The target is 5-carboxymethyl-2-hydroxymuconate Delta-isomerase from Acinetobacter.

Target sequence: MPHIIVEQSANLKNIDAIDLLTELNHALFASGSVAHIDEIKSRLRIDDDFVIGSGNHHQAYIHVKIHLLSGRTFEQKQKISECVMQRLKQYKFFNADQLELQLCVELIEMDREFYIKTKLNLN

Starting nanobody, numbered sequentially along the chain: QVQLVESGGRLVQTGGSLRLSCAASGDTDSISLMGWFRQAPGKEREFVAAIFLKDDSTYYADSVAGRFTISRDNAKNTVALQMNSLKPEDTAIYYCAAVLGLRNSKASEYWGQGTQVTVSS

Co-folded model of the target and the binder:
Amino acid sequence: MPHIIVEQSANLKNIDAIDLLTELNHALFASGSVAHIDEIKSRLRIDDDFVIGSGNHHQAYIHVKIHLLSGRTFEQKQKISECVMQRLKQYKFFNADQLELQLCVELIEMDREFYIKTKLNLN
Amino acid sequence: QVQLVESGGRLVQTGGSLRLSCAASGDTDSISLMGWFRQAPGKEREFVAAIFLKDDSTYYADSVAGRFTISRDNAKNTVALQMNSLKPEDTAIYYCAAVLGLRNSKASEYWGQGTQVTVSS
């Protein structure tokens, strides 16, 4: 059920998207938030048009949005966000331009009543 | 294609210590994460601890932090869980898990058969 959406500024170059998303899926799984890793769906989007502050410095961002079903306690949600942030902080980004990278993790609850998932075997 | 064998589960007294081991065999080169989960009777399976094999970073459930330590064992693709200051609440079947980190492949998780840990009063 969890969805991870990563949005990054385009000036952060040479990210191996599959490797990064896999690391974040593993961190979310290691937080104890899901029973099976195959429940986690993640994707990365690059923001070609972006501004940080006044736009006059070497800054970049990675914004990780974690969408989870409702029903967890505050402490559980805080732990999930912290686990993902910890793994993101340890991730080795290539930075030839000496960018200051802002790492952002946001947890967003999805209402159980309005979320539907099923599996379909395609042939 | 990955087989996990847990060992070390037994009966111990409250306050005691126990060390679990999990050995992975088969197609192990792609394992990215190994860890421990546990399931008590009538409860859902819960996360205990994990170690990332790339950099040995460790993660713990709040209920075991400071008492349990996950580490790489002396043998390749073997992880251990050192459990200290055991409480009756730690009584559960402990399962070893391994997660593969393959590029462009179907992600896979593998589970052992479990080892019983019982903590008596």
């Amino acid at each position: 059920m969890p969805h991870i959406i990563v949005e990054q500024s385009a000036n952060l170059k040479n990210i191996d998207a599959i490797d990064l998303l896999t690391e974040l899926n593993h961190a979310l799984f290691a937080s104890g938030s899901v029973a099976h890793i195959d429940e986690i769906k993640s994707r990365l989007r690059i923001d070609d048009d972006f501004v940080i502050g006044s736009g006059n410095h070497h800054q970049a961002y990675i914004h990780v949005k974690i969408h989870l079903l409702s029903g967890r306690t505050f402490e559980q949600k805080q732990k999930i966000s912290e686990c993902v942030m910890q793994r993101l902080k340890q991730y080795k980004f290539f930075n030839a331009d000496q960018l200051e990278l802002q790492l952002c993790v946001e947890l967003i609850e999805m209402d159980r009543e309005f979320y539907i998932k099923t599996k379909l075997n395609l042939n | 294609q990955v087989q996990l064998v847990e060992s070390g589960g037994r009966l111990v007294q409250t306050g005691g210590s126990l060390r679990l081991s999990c050995a992975a065999s088969g197609d192990t080169d792609s394992i990215s994460l190994m860890g421990w989960f546990r399931q008590a009777p009538g409860k859902e399976r819960e996360f205990v601890a994990a170690i990332f094999l790339k950099d040995d970073s460790t993660y713990y459930a709040d209920s075991v932090a400071g008492r349990f330590t996950i580490s790489r064992d002396n043998a390749k693709n073997t992880v251990a869980l050192q459990m200290n200051s055991l409480k009756p609440e730690d009584t559960a079947i402990y399962y070893c898990a391994a997660v593969l980190g393959l590029r462009n492949s179907k992600a896979s998780e593998y589970w052992g058969q479990g080892t019983q840990v019982t903590v008596s009063s």

Everything said here about structures and binding comes from computational prediction rather than measurement.

The first candidate carried D55R, in the nanobody's CDR2, where the aspartate had formed a salt bridge with the target's R87. This replacement was predicted to diminish binding sharply, and no reliable bound structure emerged. Reversing the charge probably turned an attraction to R87 into a repulsion. The starting design remained the current lead.

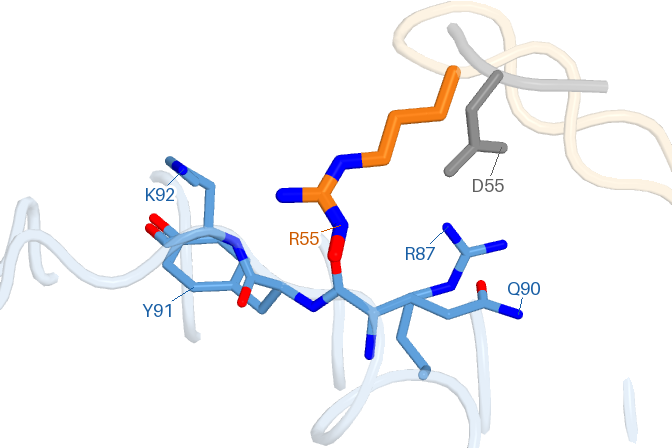
D55R near the target's R87, Q90 and Y91, with the old side chain in gray, the new one in orange and target residues in blue. Each close-up shows one of several predicted models, with close polar atoms joined by dashes; the description keeps to bonds found in a majority of the models.

Next came S57L+R103T. In CDR2, S57 had made a hydrogen bond to the target's Q90, while R103 in CDR3 had no lasting contact. The pair was predicted to boost binding greatly and became the current lead. L57 lay against the target's Q86, R87 and Q90, and T103 had no stable contact either. Nearby, the binder's F52 and Y59 reached target A27, and K54 gained a salt bridge to target D19. Leucine plausibly covered the nonpolar stems of those long helical side chains, though neither replacement was tested alone.

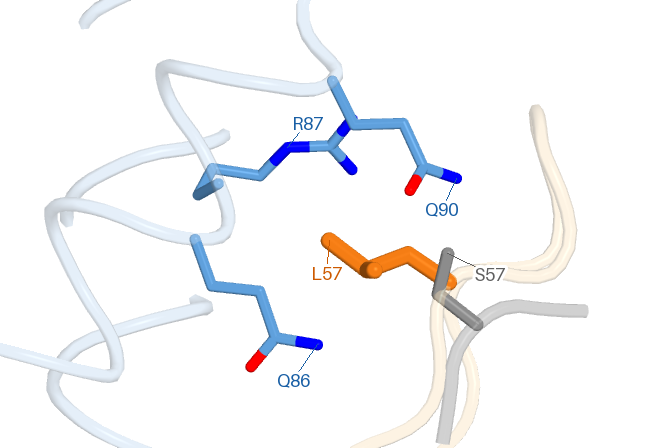
S57L beside the target's Q86, R87 and Q90.

D55N+Y59I changed two CDR2 residues. D55 had paired with the target's R87, while Y59 had rested on A27, A30, C83 and Q86 and hydrogen-bonded to the backbone of C83 and R87. Predicted binding diminished steeply, and the complex could not be modelled with confidence. Losing the charge, the ring or both could have been responsible.

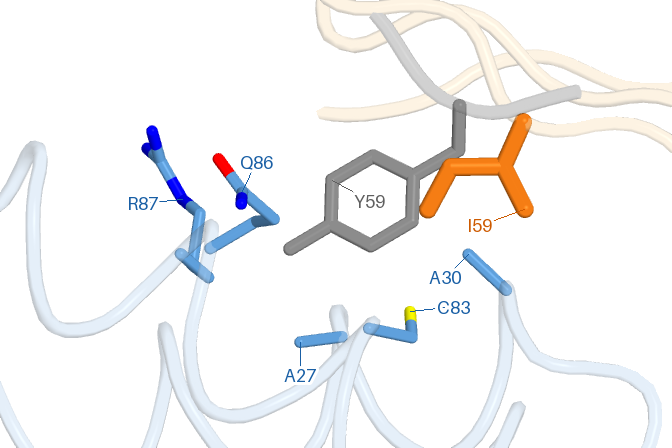
Y59I among the target's A27, A30, C83, Q86 and R87.

A50S added a hydroxyl to a CDR2 alanine that had only grazed the target's A30. It was predicted to diminish binding. The serine sat more closely against A30, and the binder's L33 and F47 picked up contacts with target A30 and S31, respectively. Those gains did not explain the result, but burying a polar group beside a methyl may have been costly.

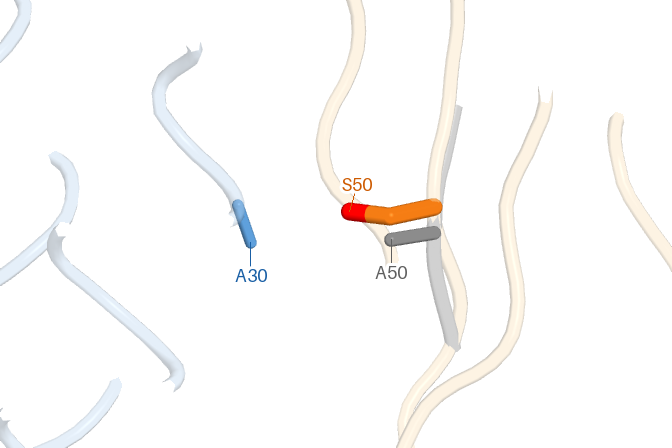
A50S next to the target's A30.

In F52M+S108R, the CDR2 phenylalanine had spanned the target's E23, H26, A27 and R87, and the CDR3 serine had hydrogen-bonded to target D38. Together the replacements were predicted to diminish binding. M52 kept only H26 and A27, and R108 found no regular partner, despite having the opposite charge to D38. The binder's K54 gained contact with target E23, but Y59 lost its bond to the R87 backbone. The cost could have come from either site.

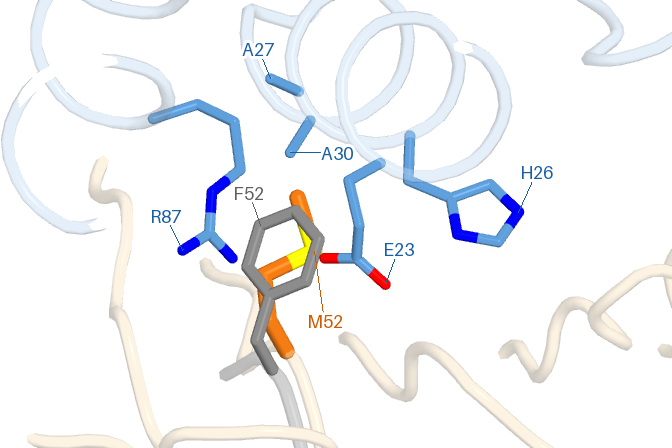
F52M with the target's E23, H26, A27, A30 and R87.

F52L changed that phenylalanine alone, replacing the ring that lay across target E23, H26, A27 and R87. The prediction was for greatly diminished binding, with no dependable placement of the nanobody. Hydrophobicity alone seemed insufficient here, perhaps because a broad, flat ring was needed to cover all those residues at once.

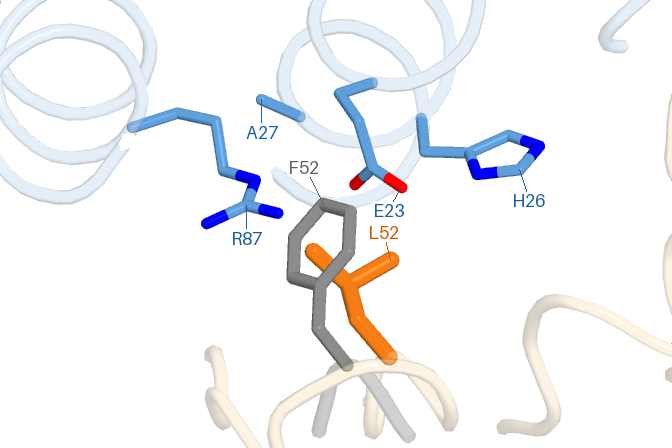
F52L facing the target's E23, H26, A27 and R87.

The following candidate, V99S, altered a CDR3 valine nestled against the target's H26, F29 and I37. Binding was predicted to diminish. Serine retained only H26, and the binder's E109 lost its packing against target H36 and I37, along with its hydrogen bond to the I37 backbone. The valine likely both covered a hydrophobic patch and steadied the rest of its loop.

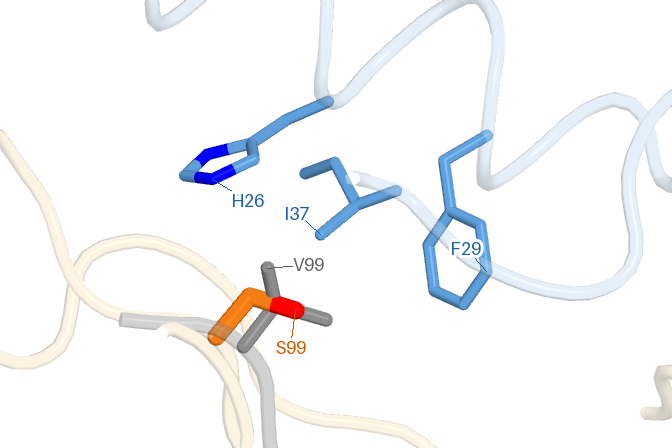
V99S near the target's H26, F29 and I37.

L57Y put an aromatic ring where leucine had lain along target Q86, R87 and Q90. This candidate was predicted to diminish binding relative to the current lead. Tyrosine made a hydrogen bond to Q86 and still touched Q90, but left R87. An exposed hydrogen bond, competing with water, apparently did not repay the loss of leucine's fit.

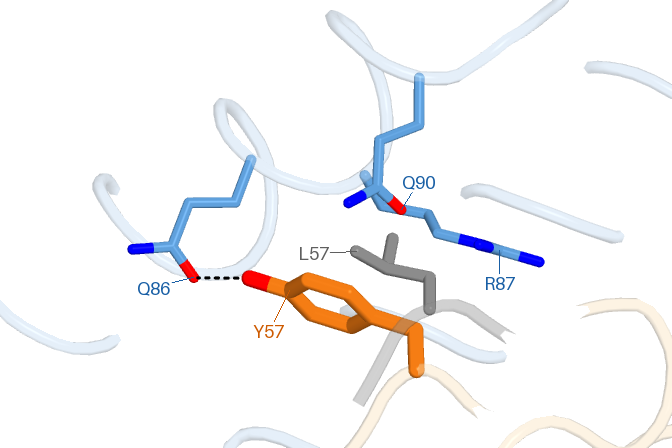
L57Y alongside the target's Q86, R87 and Q90.

D55Q exchanged the acidic partner of target R87 for a longer, neutral amide. Modelled binding diminished severely, leaving no trustworthy complex to inspect. Since glutamine would not repel R87, the result suggested that the short, negatively charged aspartate was valuable in itself. That reading also fitted the arginine and asparagine candidates.

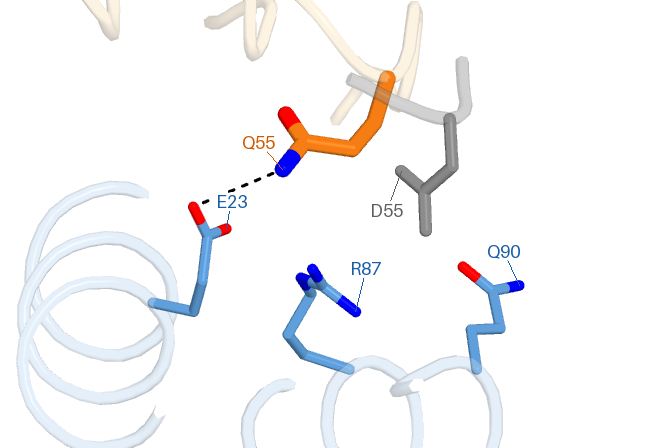
D55Q with the target's E23, R87 and Q90.

In CDR1, S32A removed a hydroxyl that had hydrogen-bonded to the target's H26. Predicted binding was essentially unchanged, and the current lead stayed as it was. Alanine only brushed H26, while the binder's D55 gained a hydrogen bond to target Q90. Either the serine's bond was worth little or the new one offset its loss.

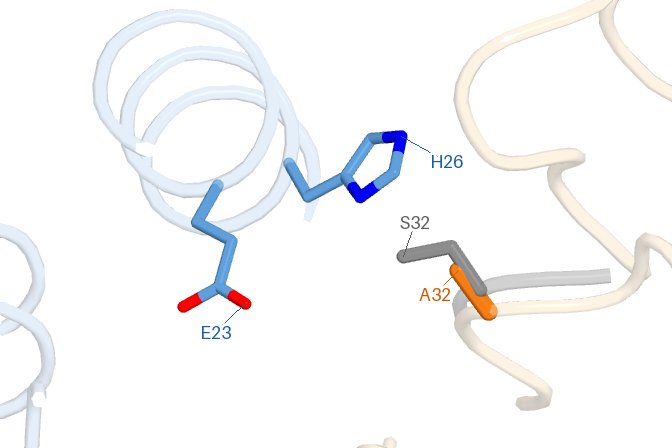
S32A near the target's E23 and H26.

F52I+L100Y combined replacements in CDR2 and CDR3. F52 had covered target E23, H26, A27 and R87, and L100 had hydrogen-bonded to H26 through its own backbone. The combination was predicted to diminish binding heavily and gave no convincing bound arrangement. This was consistent with a need for the ring at 52, although the tyrosine's share could not be separated.

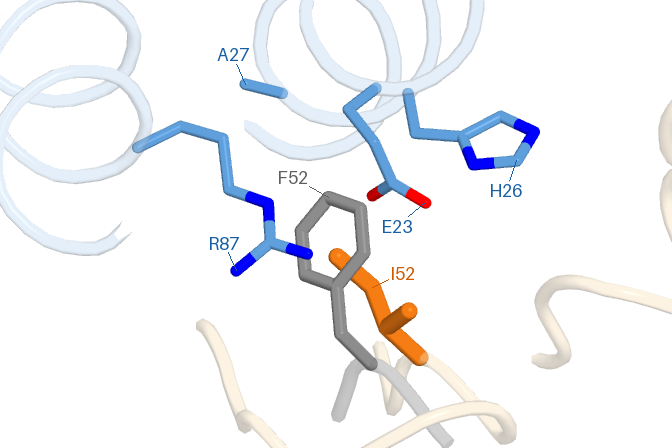
F52I opposite the target's E23, H26, A27 and R87.

L33I moved the branch point of a CDR1 side chain that had made only light contact with target H26, F29 and A30. A large drop in binding was predicted, and the nanobody's position became uncertain. Such faint contacts offered little explanation. Branching next to the backbone may have disturbed the loop or crowded its neighbors.

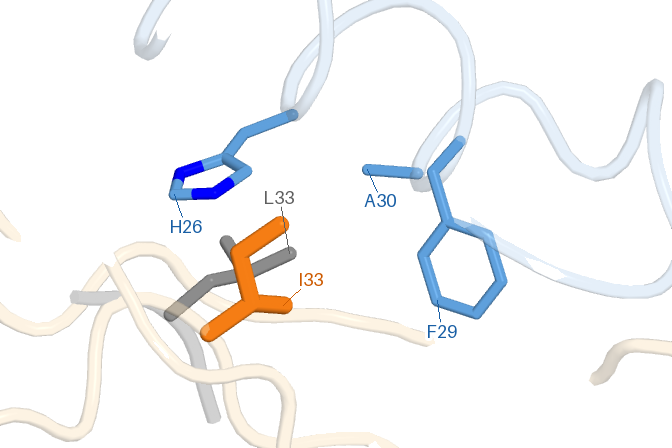
L33I by the target's H26, F29 and A30.

Y59N shortened the CDR2 tyrosine that had touched target A27, A30, C83 and Q86 and bonded to the backbone of C83 and R87. It was predicted to diminish binding. Asparagine made only a hydrogen bond to the A30 backbone. The binder's L33, F47 and A50 gained contacts around target F29 to S31, but K54 lost D19 and L57 lost Q90. The small amide probably could not bridge the target's helices as tyrosine had.

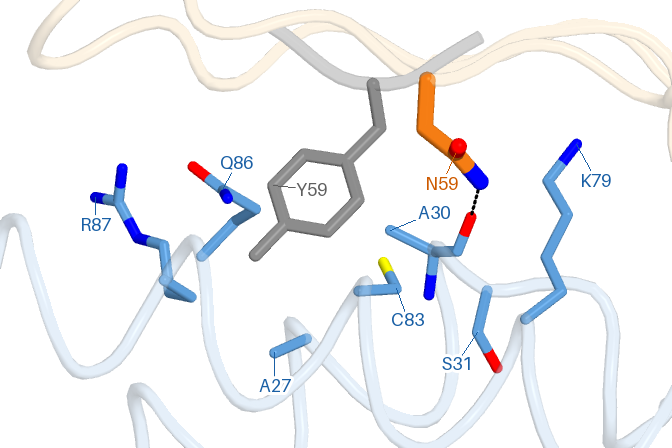
Y59N amid the target's A27, A30, S31, C83, Q86 and R87.

K54R replaced a CDR2 lysine that had formed salt bridges with the target's D19 and E23. The replacement was predicted to boost binding and was carried into the current lead. Arginine kept those bridges and also leaned against E23, while the binder's S32 gained a hydrogen bond to E23. The broader guanidinium group likely engaged this acidic stretch of helix more fully.

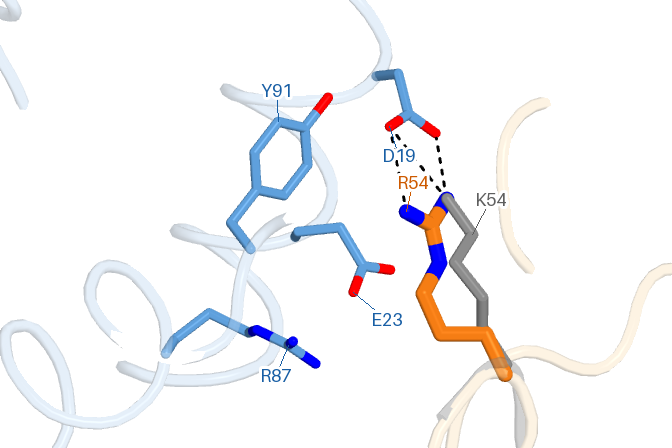
R54 from K54R with the target's D19, E23, R87 and Y91.

Y59I was then tried alone, removing the ring that rested on target A27, A30, C83 and Q86 and the hydroxyl that reached the C83 and R87 backbone. Compared with the current lead, predicted binding diminished. Isoleucine touched only A30 and C83 and made no hydrogen bonds. With asparagine also falling short, the site seemed to favor tyrosine's combination of reach, flat surface and polar tip.

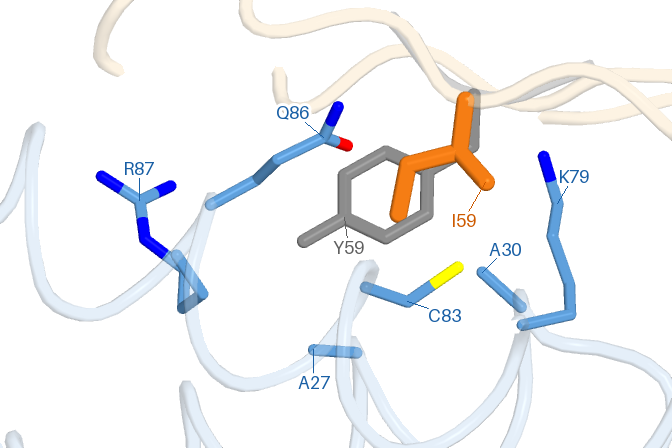
Y59I with the target's A27, A30, K79, C83, Q86 and R87.

S32N enlarged the CDR1 serine, which by then hydrogen-bonded to target E23 and H26. This was predicted to boost binding, and the candidate became the current lead. Asparagine preserved those bonds and also settled against H26. Given that alanine had done about as well as serine, the gain may have come from the added surface contact.

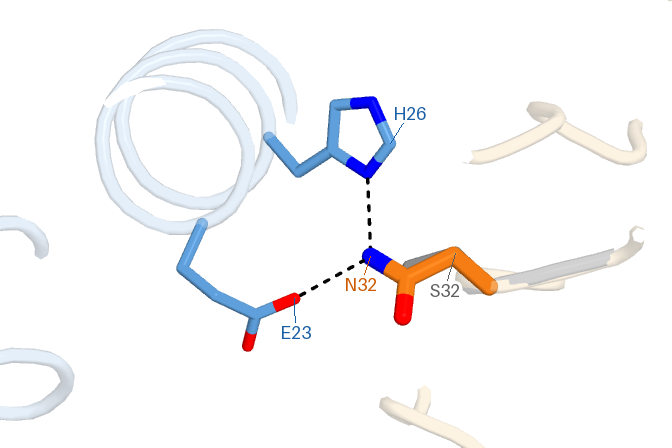
S32N beside the target's E23 and H26.

The best design overall carried S32N+K54R+S57L+R103T. It had a confidently modelled interface and was predicted to bind far better than the starting nanobody.

Final sequence: QVQLVESGGRLVQTGGSLRLSCAASGDTDSINLMGWFRQAPGKEREFVAAIFLRDDLTYYADSVAGRFTISRDNAKNTVALQMNSLKPEDTAIYYCAAVLGLTNSKASEYWGQGTQVTVSS

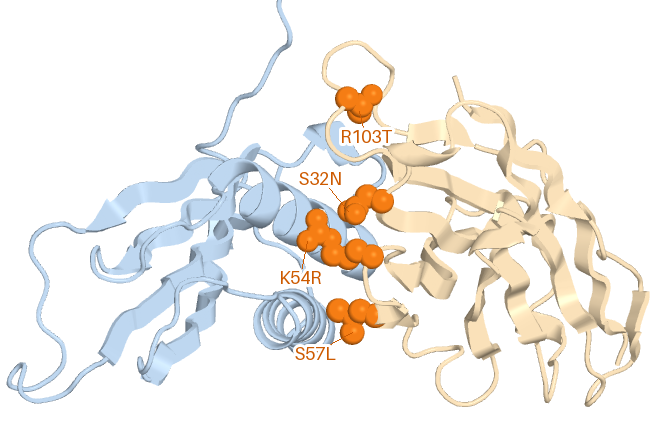
The whole final complex, with the target in pale blue, the binder in pale orange and the side chains that differ from the start as orange spheres.

On this largely helical surface, the predictions favored a binder built around CDR2. They called for aspartate at 55 opposite the target's R87 and arginine at 54 opposite D19 and E23. Between the helices, they preferred phenylalanine at 52 over target H26 and A27, and tyrosine at 59 reaching from A30 to the C83 and R87 backbone. Leucine at 57 suited the stems of target Q86, R87 and Q90, although it arrived together with T103.

Outside CDR2, the models favored asparagine at 32 against target E23 and H26, and hydrophobic valine at 99 against F29 and I37. The binder's F37, F47, Y60, D62 and E109 also contacted the target but were never varied, and S108 was never changed alone.

The predictions argued against neutralizing or reversing the charge at binder position 55, giving up the rings at 52 and 59, placing serine at 50 or 99, or enlarging 57 to tyrosine. They also disfavored isoleucine at 33, showing that a residue with little target contact could still be sensitive to a small change in shape.